# A nanobody against a Thermocrinis DUF4468 protein

The target, a DUF4468 domain-containing protein from Thermocrinis: MESKAILKGLILGLVLFQTAIGGEVCLSELKNPYPDDYLDYALRRTVERAFLQAGERLRCGEGSEKVTVEVLEYKDIPTGLSPFQRVNSYNLFLSFELKTQSKSYKYSVAVPYFLPSWGQGDLPKRSALEDALGIIYPRLIEDLIRR

The starting binder, a nanobody: QVQLVESGGGLVQAGGSLRLSCAASGRTFSISAMGWFRQAPGKEREIVGAIFWGSGRAYYADSVRGRVTISRDYAQNTVYLQMNSLKPEDTAVYYCAAYTSLLITNLFRPSAYDYWGQGTQVTVSS

Modelled complex:
Amino acid sequence: MESKAILKGLILGLVLFQTAIGGEVCLSELKNPYPDDYLDYALRRTVERAFLQAGERLRCGEGSEKVTVEVLEYKDIPTGLSPFQRVNSYNLFLSFELKTQSKSYKYSVAVPYFLPSWGQGDLPKRSALEDALGIIYPRLIEDLIRR
Amino acid sequence: QVQLVESGGGLVQAGGSLRLSCAASGRTFSISAMGWFRQAPGKEREIVGAIFWGSGRAYYADSVRGRVTISRDYAQNTVYLQMNSLKPEDTAVYYCAAYTSLLITNLFRPSAYDYWGQGTQVTVSS
């Protein structure tokens, strides 16, 4: 029965050592079938920052853990109309899968966004994407710590 | 397993200001958004405003727009409701609530919020 106490001591020592040094991770591929380059940038940034916050280092090379991200769904669904029958609100849906060597994780998130009356371009949708990724980020960190 | 504790309620004269606080504890990584709601006697609980936890973007009910501000202290897991130009019709119990689903499609509906504080009374005298 002494082996459990010794193993717990070694595991604690390894955890402290790992948090000081961390492993190395490479986001080797991000598959995005949607024509939105900002999605590539924002999703890559979010995933890479989550690995850093979980205590890993970002490096591509021999010995690094190769991970991949695939966008599964990225769409707006109208949720409201102005008095002039113009769509003025949406739910933005994002679903993606993160594959590591040990586990796969799937995230599906939805956030609302609203259009003002005039001239917006992509800014409201980009802000909604940042809201959605901000919701995912702490959960992603927790999942990576626990893997 | 998120716990929420409101504070800062009290009696204030019309035209006055009040700042409410809501401290979150427990599994705070699971909070997607925080909402402030209020309930006057004999009325249904209604949205005051909500804030996305990660981005800090806030949305407000039309009835309070321009008079309230929601902010958060991410490091202390605390959200604030600053209320200015208070009116007697703002008298209610004010509740803080946590939205923990990843599907934020009902940001203004009380039924979409999974965890609630006990409430703090705000009374605005004329």
């Amino acid at each position: 029965m002494e082996s459990k106490a010794i193993l717990k001591g070694l595991i604690l020592g390894l955890v402290l050592f790992q948090t000081a040094i961390g492993g190395e991770v490479c986001l080797s591929e991000l598959k995005n079938p949607y024509p939105d380059d900002y999605l590539d940038y924002a999703l890559r940034r979010t995933v890479e920052r989550a690995f850093l916050q979980a205590g890993e280092r970002l490096r591509c090379g021999e010995g690094s853990e190769k991970v991949t991200v695939e966008v599964l769904e990225y769409k707006d669904i109208p949720t409201g109309l102005s008095p002039f029958q113009r769509v003025n609100s949406y739910n933005l849906f994002l679903s993606f899968e993160l594959k590591t060597q040990s586990k796969s994780y799937k995230y599906s998130v939805a956030v609302p966004y609203f259009l003002p009356s005039w001239g917006q371009g992509d800014l409201p949708k980009r802000s909604a994407l940042e809201d959605a990724l901000g919701i995912i980020y702490p959960r992603l960190i927790e999942d990576l710590i626990r893997r | 397993q998120v716990q929420l504790v409101e504070s800062g309620g009290g009696l204030v004269q019309a035209g006055g200001s009040l700042r409410l606080s809501c401290a979150a504890s427990g599994r705070t990584f699971s909070i997607s958004a925080m909402g402030w709601f209020r309930q006057a006697p004999g009325k249904e609980r209604e949205i005051v405003g909500a804030i996305f936890w990660g981005s800090g973007r806030a949305y407000y009910a039309d009835s309070v727009r321009g008079r309230v501000t929601i902010s958060r202290d991410y490091a202390q897991n605390t959200v604030y409701l600053q209320m200015n130009s208070l009116k007697p019709e703002d008298t209610a119990v004010y509740y803080c609530a946590a939205y923990t689903s990843l599907l934020i499609t009902n940001l203004f509906r009380p039924s979409a919020y999974d965890y609630w504080g006990q409430g703090t009374q705000v009374t605005v005298s004329s």

The site combined target strand residues (Asn91, Phe93 and Ser108 to Phe114) with a helical surface from Ser127 to Glu142. The binder's CDR3 lay along the strand, CDR2 sat around target Asp131, and CDR1 faced target Arg139 and Glu142. Numbering is sequential along each chain and follows no antibody scheme.

All structures and effects on binding were computational judgments, and none was measured. Each mutant was built from the best design so far, the incumbent, and compared with it.

## The CDR3 strand and CDR2 position 52

The first mutant was Leu102→Ile/Thr105→Leu. Leu102 had packed against target Val109 and Arg139 and shared a backbone hydrogen bond with Ala110, while Thr105 touched target Asn91. Relative to the incumbent, the pair was predicted to disfavor complex formation. Ile102 kept the backbone bond but traded Val109 for Ser108 and Ile135, and Leu105 also reached target Phe93. These contacts did not explain the setback.

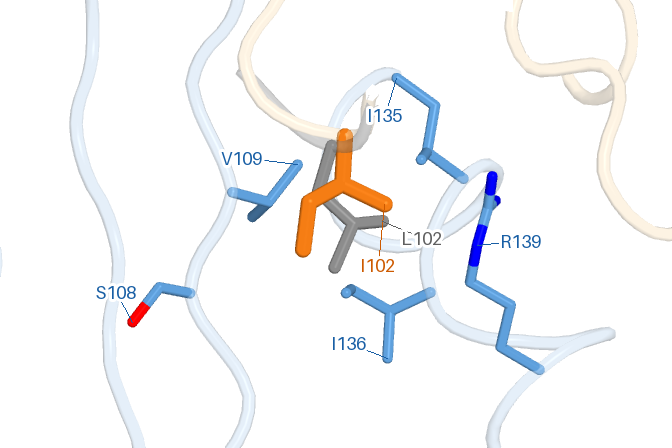
Leu102→Ile near target Ser108, Val109, Ile135 and Arg139, with the old side chain gray, the new one orange and target residues blue. Dashes in these pictures mark polar contacts in a single prediction; the text counts only contacts that most of the models share.

Phe52→Ser replaced a ring resting on target Val111, Pro112, Asp131 and Ile135. Predicted affinity stood far below the incumbent's. Serine offered only a hydrogen bond to Asp131, probably poor compensation for uncovering a largely hydrophobic patch.

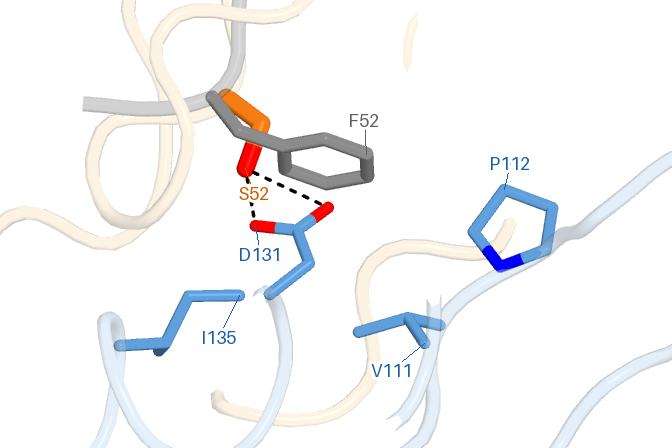
Phe52→Ser near target Val111, Pro112, Asp131 and Ile135.

In Ser30→His/Ile104→Phe, the serine had made a backbone hydrogen bond to target Arg139. The isoleucine had paired its backbone with target Ala110 and packed against Val111, Pro112 and Ile135. The replacements were expected to lower affinity sharply. No reliable pose emerged; a ring at 104 may have crowded the strand, though His30 could also have contributed.

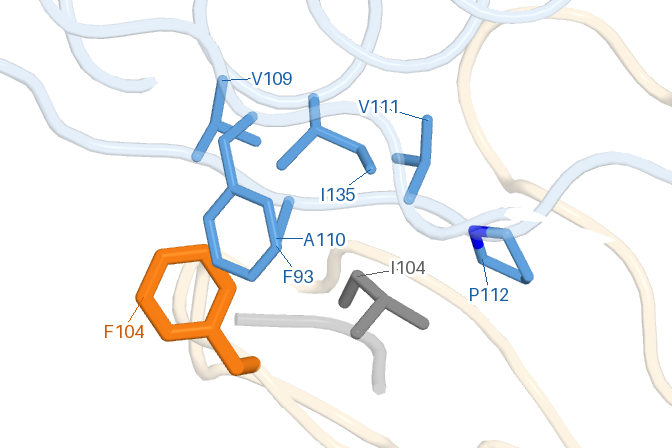
Ile104→Phe, laid onto the earlier pose, near target Ala110, Val111, Pro112 and Ile135.

Phe52→Glu/Leu102→Phe altered both the ring over target Val111 and Ile135 and the leucine against Val109 and Arg139. The modelled interaction was severely undermined. The binder could not be placed with confidence. Glutamate beside target Asp131 plausibly added repulsion to lost packing, but the two replacements could not be judged separately.

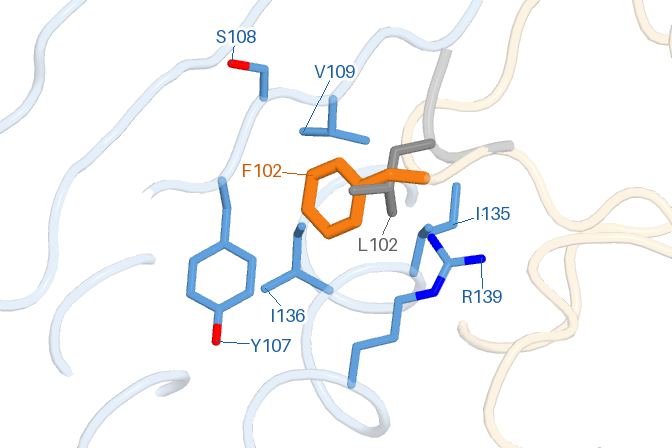
Leu102→Phe, laid onto the earlier pose, near target Val109, Ile135 and Arg139.

Asn106→Gly changed a CDR3 residue with no lasting target contact. The computed effect on binding was about neutral. Glycine made no steady contact either, and binder Thr105 left target Asn91, suggesting that this contact mattered little. The starting design remained the incumbent.

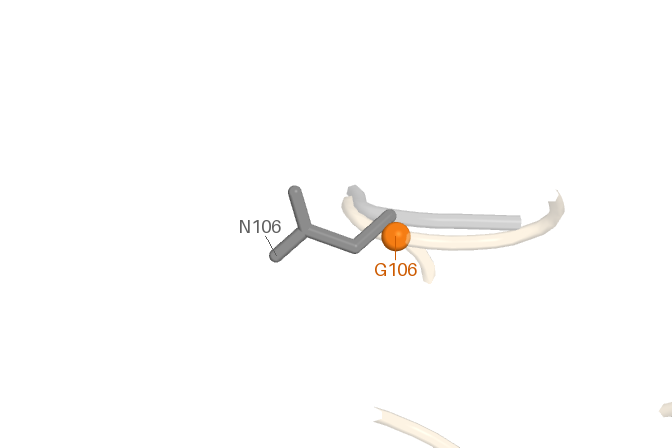
Asn106→Gly, with no target residue close enough to draw.

## Around target Asp131 and Arg139

Ser55→Thr modified a CDR2 residue that touched and hydrogen-bonded to target Asp131. In the prediction, it favored complex formation. Threonine kept both interactions and also packed against target Glu130, so its extra methyl probably added surface without sacrificing the hydroxyl. This mutant became the incumbent.

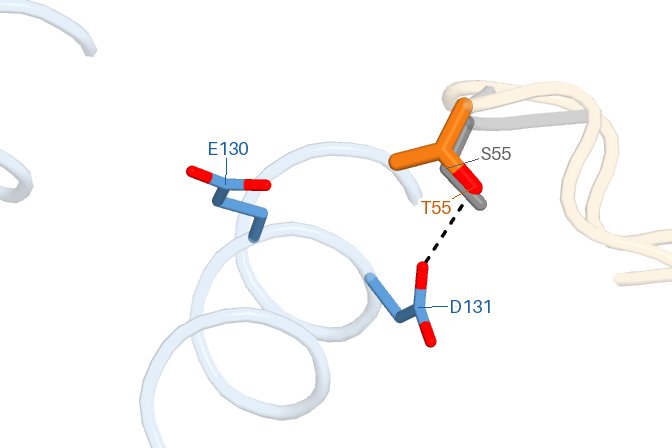
Ser55→Thr beside target Glu130 and Asp131.

Next came Arg57→Tyr/Thr100→Arg. Arg57 had lain against target Ser127 and formed a salt bridge with Asp131, and the Thr100 backbone had bonded to target Arg139. Computed affinity fell far below the incumbent's. With no dependable pose, the cause was uncertain, although losing a salt bridge and bringing positive charge toward Arg139 were both plausible costs.

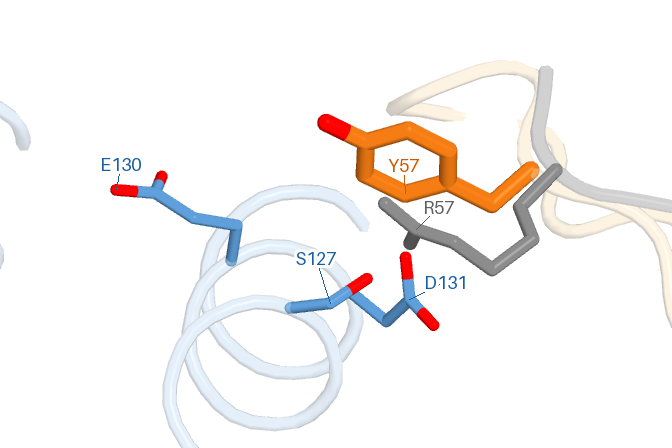
Arg57→Tyr near target Ser127, Glu130 and Asp131.

Ser101→Gly/Leu102→Pro replaced a serine that grazed target Arg139 and the leucine that packed against it and Val109. The pair was expected to lower affinity. Gly101 still grazed Arg139, while Pro102 kept Val109 and the Ala110 backbone bond but lost Arg139. Binder Thr55 also left target Glu130, and binder Ile104 left Val111, hinting that altered backbone geometry had loosened the fit.

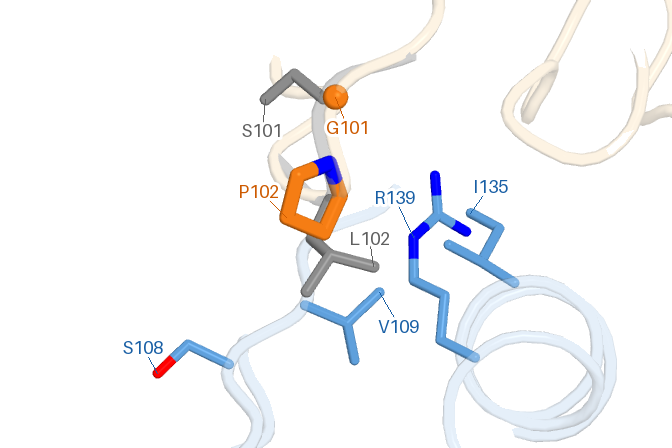
Ser101→Gly/Leu102→Pro near target Ser108, Val109, Ile135 and Arg139.

Arg27→Glu/Phe29→Glu/Phe52→Val/Arg57→Lys spanned two loops. Arg27 had sat near the like-charged target Arg146, Phe29 against Glu142, Phe52 on the hydrophobic patch, and Arg57 against Asp131. The predicted interaction was greatly weakened. No trustworthy pose was found; removing two rings and bringing acid toward Glu142 may have cost too much together.

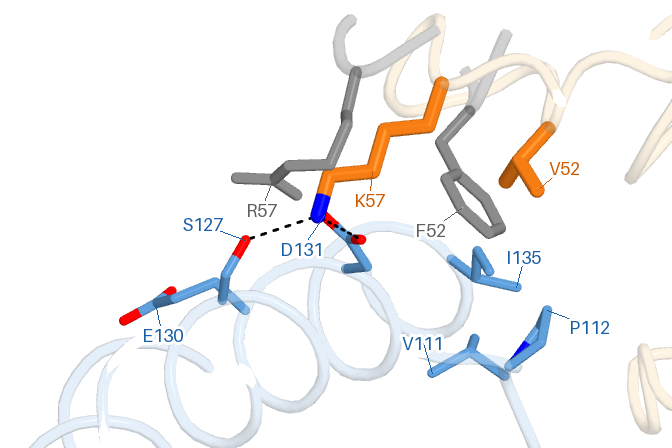
Phe52→Val/Arg57→Lys near target Val111, Ser127, Asp131 and Ile135.

## Between the target's strands and helical surface

In Ser30→Arg/Tyr99→Thr/Leu102→Thr/Leu103→Phe, Ser30 had bonded to target Arg139 through its backbone, and Tyr99 had lacked a steady contact. Both leucines had touched target Val109, with Leu102 also meeting Ala110 and Arg139. The computed effect on binding was positive, and all four were carried forward.

Arg30 kept the backbone bond, packed against Arg139 despite their like charges, and formed a salt bridge with target Glu142. Thr102 retained the leucine's contacts, adding target Ile135 and a hydrogen bond to the Ser108 backbone. Phe103 lay against target Phe93, Ser108 and Ala110, while Thr99 still made no steady contact. Although binder Ile104 lost Val111 and Pro112, a better fit along the strand plausibly helped. No single replacement could be credited.

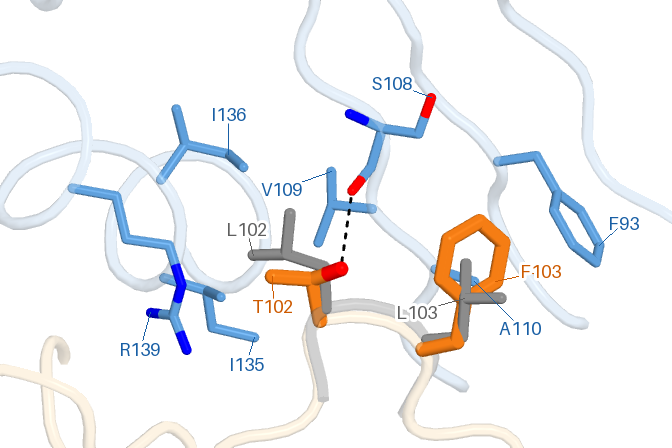
Leu102→Thr/Leu103→Phe near target Phe93, Ser108, Val109, Ala110 and Ile135.

Ser101→Pro/Ile104→Tyr changed the serine skimming target Arg139 and the isoleucine now contacting Ala110 and Ile135. The pair was predicted to disfavor complex formation strongly. The pose was unresolved, as in the earlier mutant with a ring at 104. Crowding was again possible, but proline might also have distorted the loop.

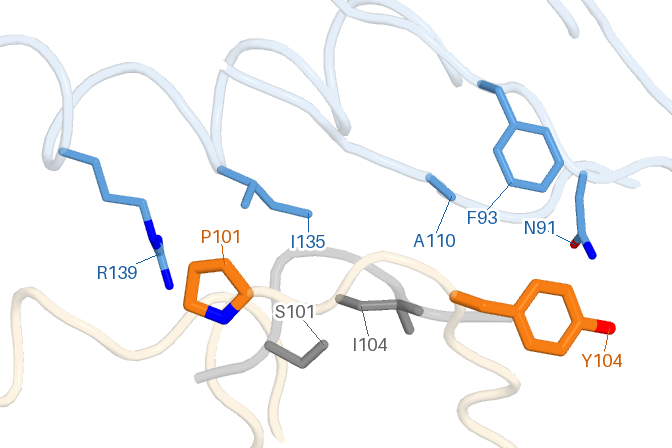
Ser101→Pro/Ile104→Tyr, laid onto the earlier pose, near target Phe93, Ala110, Ile135 and Arg139.

Phe52→Val, now alone, replaced the ring touching target Val111, Asp131 and Ile135. Predicted affinity stood below the incumbent's. Valine reached only Asp131, and binder Leu107 lost target Pro112. Binder Ile104 regained Val111 and Pro112, and binder Arg27 paired with Glu142, without making up the loss. Like serine, valine seemed too small to cover the patch.

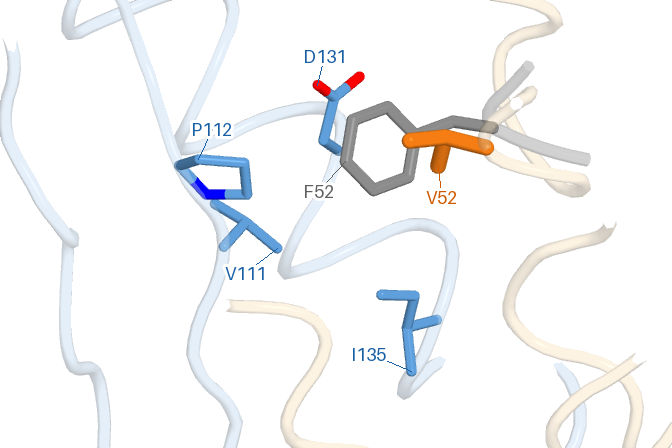
Phe52→Val near target Val111, Pro112, Asp131 and Ile135.

Thr55→Leu/Thr100→Asn/Ser101→Ile/Phe103→Ala altered the threonine on target Glu130 and Asp131, two residues beside Arg139, and the ring against Phe93. The combination was expected to reduce affinity greatly. It gave no credible pose, and the lost hydroxyl at 55 and ring at 103 were only possible explanations.

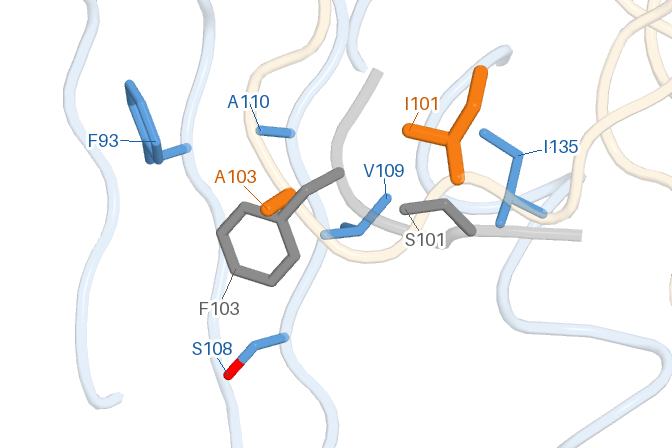
Ser101→Ile/Phe103→Ala, laid onto the earlier pose, near target Phe93, Ser108, Val109 and Ala110.

In Ile104→Val/Leu107→Met, the isoleucine had contacted target Ala110 and Ile135, and the leucine target Pro112. The modelled interaction was strengthened, making this mutant the incumbent. Val104 kept the Ala110 backbone bond and exchanged Ile135 for Val111, while Met107 stayed on Pro112. Binder Thr105 gained Ala110 and Val111, and binder Arg27 formed a salt bridge with Glu142. The smaller valine may have let CDR3 settle closer, though methionine's share was unknown.

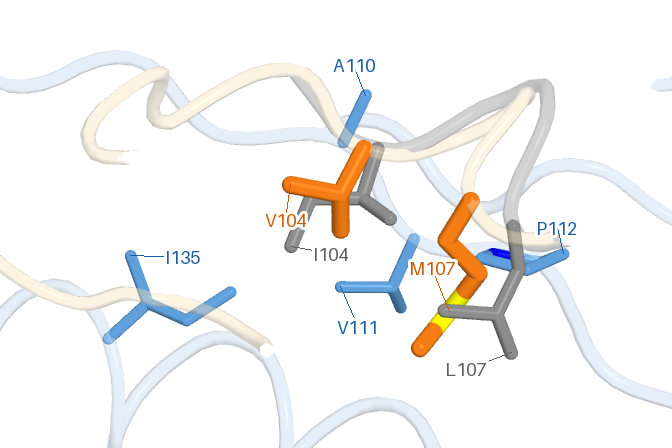
Ile104→Val/Leu107→Met near target Ala110, Val111, Pro112 and Ile135.

## The flanks at target Phe114 and Arg139

Tyr59→Leu replaced a CDR2 ring lying against target Phe114. The predicted effect on binding was roughly neutral, and the incumbent stayed. Leucine only brushed Phe114, binder Phe108 lost target Pro112 and Phe114, and binder Phe52 lost Ile135. This edge apparently tolerated looser packing.

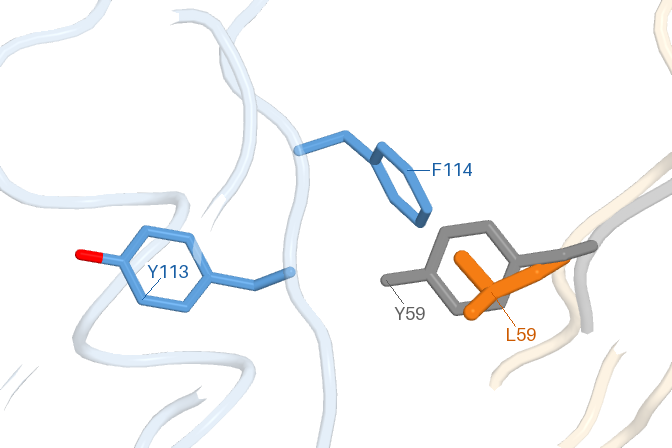
Tyr59→Leu beside target Tyr113 and Phe114.

Arg30→Glu reversed the charge of a residue that packed against target Arg139, bonded to it through the backbone, and paired with Glu142. It was predicted to leave complex formation essentially unaffected, and was not kept. Only the backbone bond survived, and binder Arg27 also lost its salt bridge to Glu142. Those charge pairs therefore seemed dispensable, making the Arg30 side chain an unlikely source of the earlier gain.

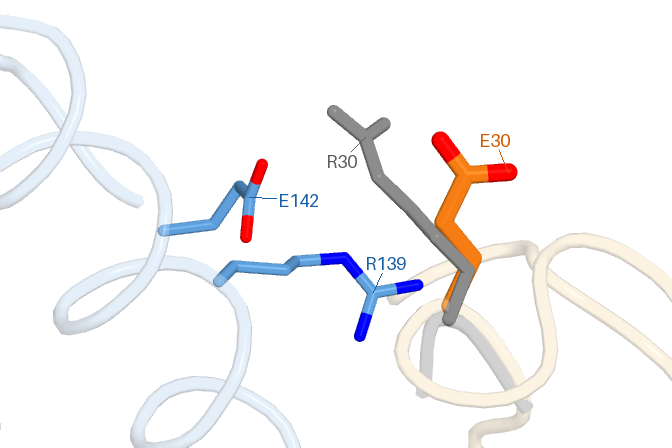
Arg30→Glu beside target Arg139 and Glu142.

Ser32→Val/Thr102→Ala removed two hydroxyls. Ser32 had touched target Ile135 and hydrogen-bonded to Arg139; Thr102 had bonded to the Ser108 and Ala110 backbones and packed against Val109, Ile135 and Arg139. Computed affinity stood below the incumbent's. Val32 kept only Ile135, and Ala102 only Val109 and the Ala110 bond. Binder Arg30 also lost its bond and packing with Arg139, and binder Arg27 its salt bridge. A weaker hold around Arg139 was a likely reason.

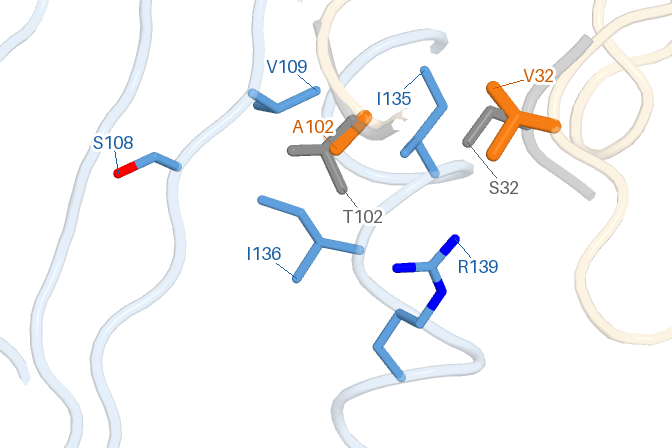
Ser32→Val/Thr102→Ala near target Ser108, Val109, Ile135 and Arg139.

## The interface as a whole

The best design carried Ser30→Arg/Ser55→Thr/Tyr99→Thr/Leu102→Thr/Leu103→Phe/Ile104→Val/Leu107→Met. It had a confidently modelled interface and was predicted to bind far better than the starting nanobody.

Its sequence: QVQLVESGGGLVQAGGSLRLSCAASGRTFRISAMGWFRQAPGKEREIVGAIFWGTGRAYYADSVRGRVTISRDYAQNTVYLQMNSLKPEDTAVYYCAATTSTFVTNMFRPSAYDYWGQGTQVTVSS

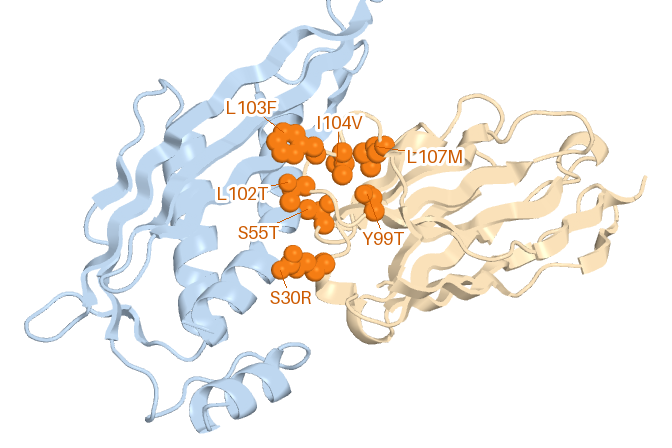
The final complex, with the target pale blue, the binder pale orange and side chains differing from the start as orange spheres.

The predictions favored a CDR3 paired with the backbone of target Ala110 through binder positions 102 and 104. The preferred combination had a small hydroxyl side chain at 102, an aromatic ring at 103 against target Phe93, a compact hydrophobe at 104 and methionine at 107, although all were introduced in groups.

The clearest evidence lay in CDR2, where the models preferred phenylalanine at 52 over target Val111 and Ile135, and threonine at 55 beside Glu130 and Asp131. Less certainly, they supported keeping binder Arg57 against Asp131, and binder Ser32 and Thr100 bonded to Arg139. Binder positions 30, 59 and 106 each tolerated a substantial change.

The predictions argued most firmly against small side chains at binder position 52. With the caveat that other replacements accompanied them, they also disfavored rings at 104, proline at 101 or 102, and removing the hydroxyls at 32 and 102 together.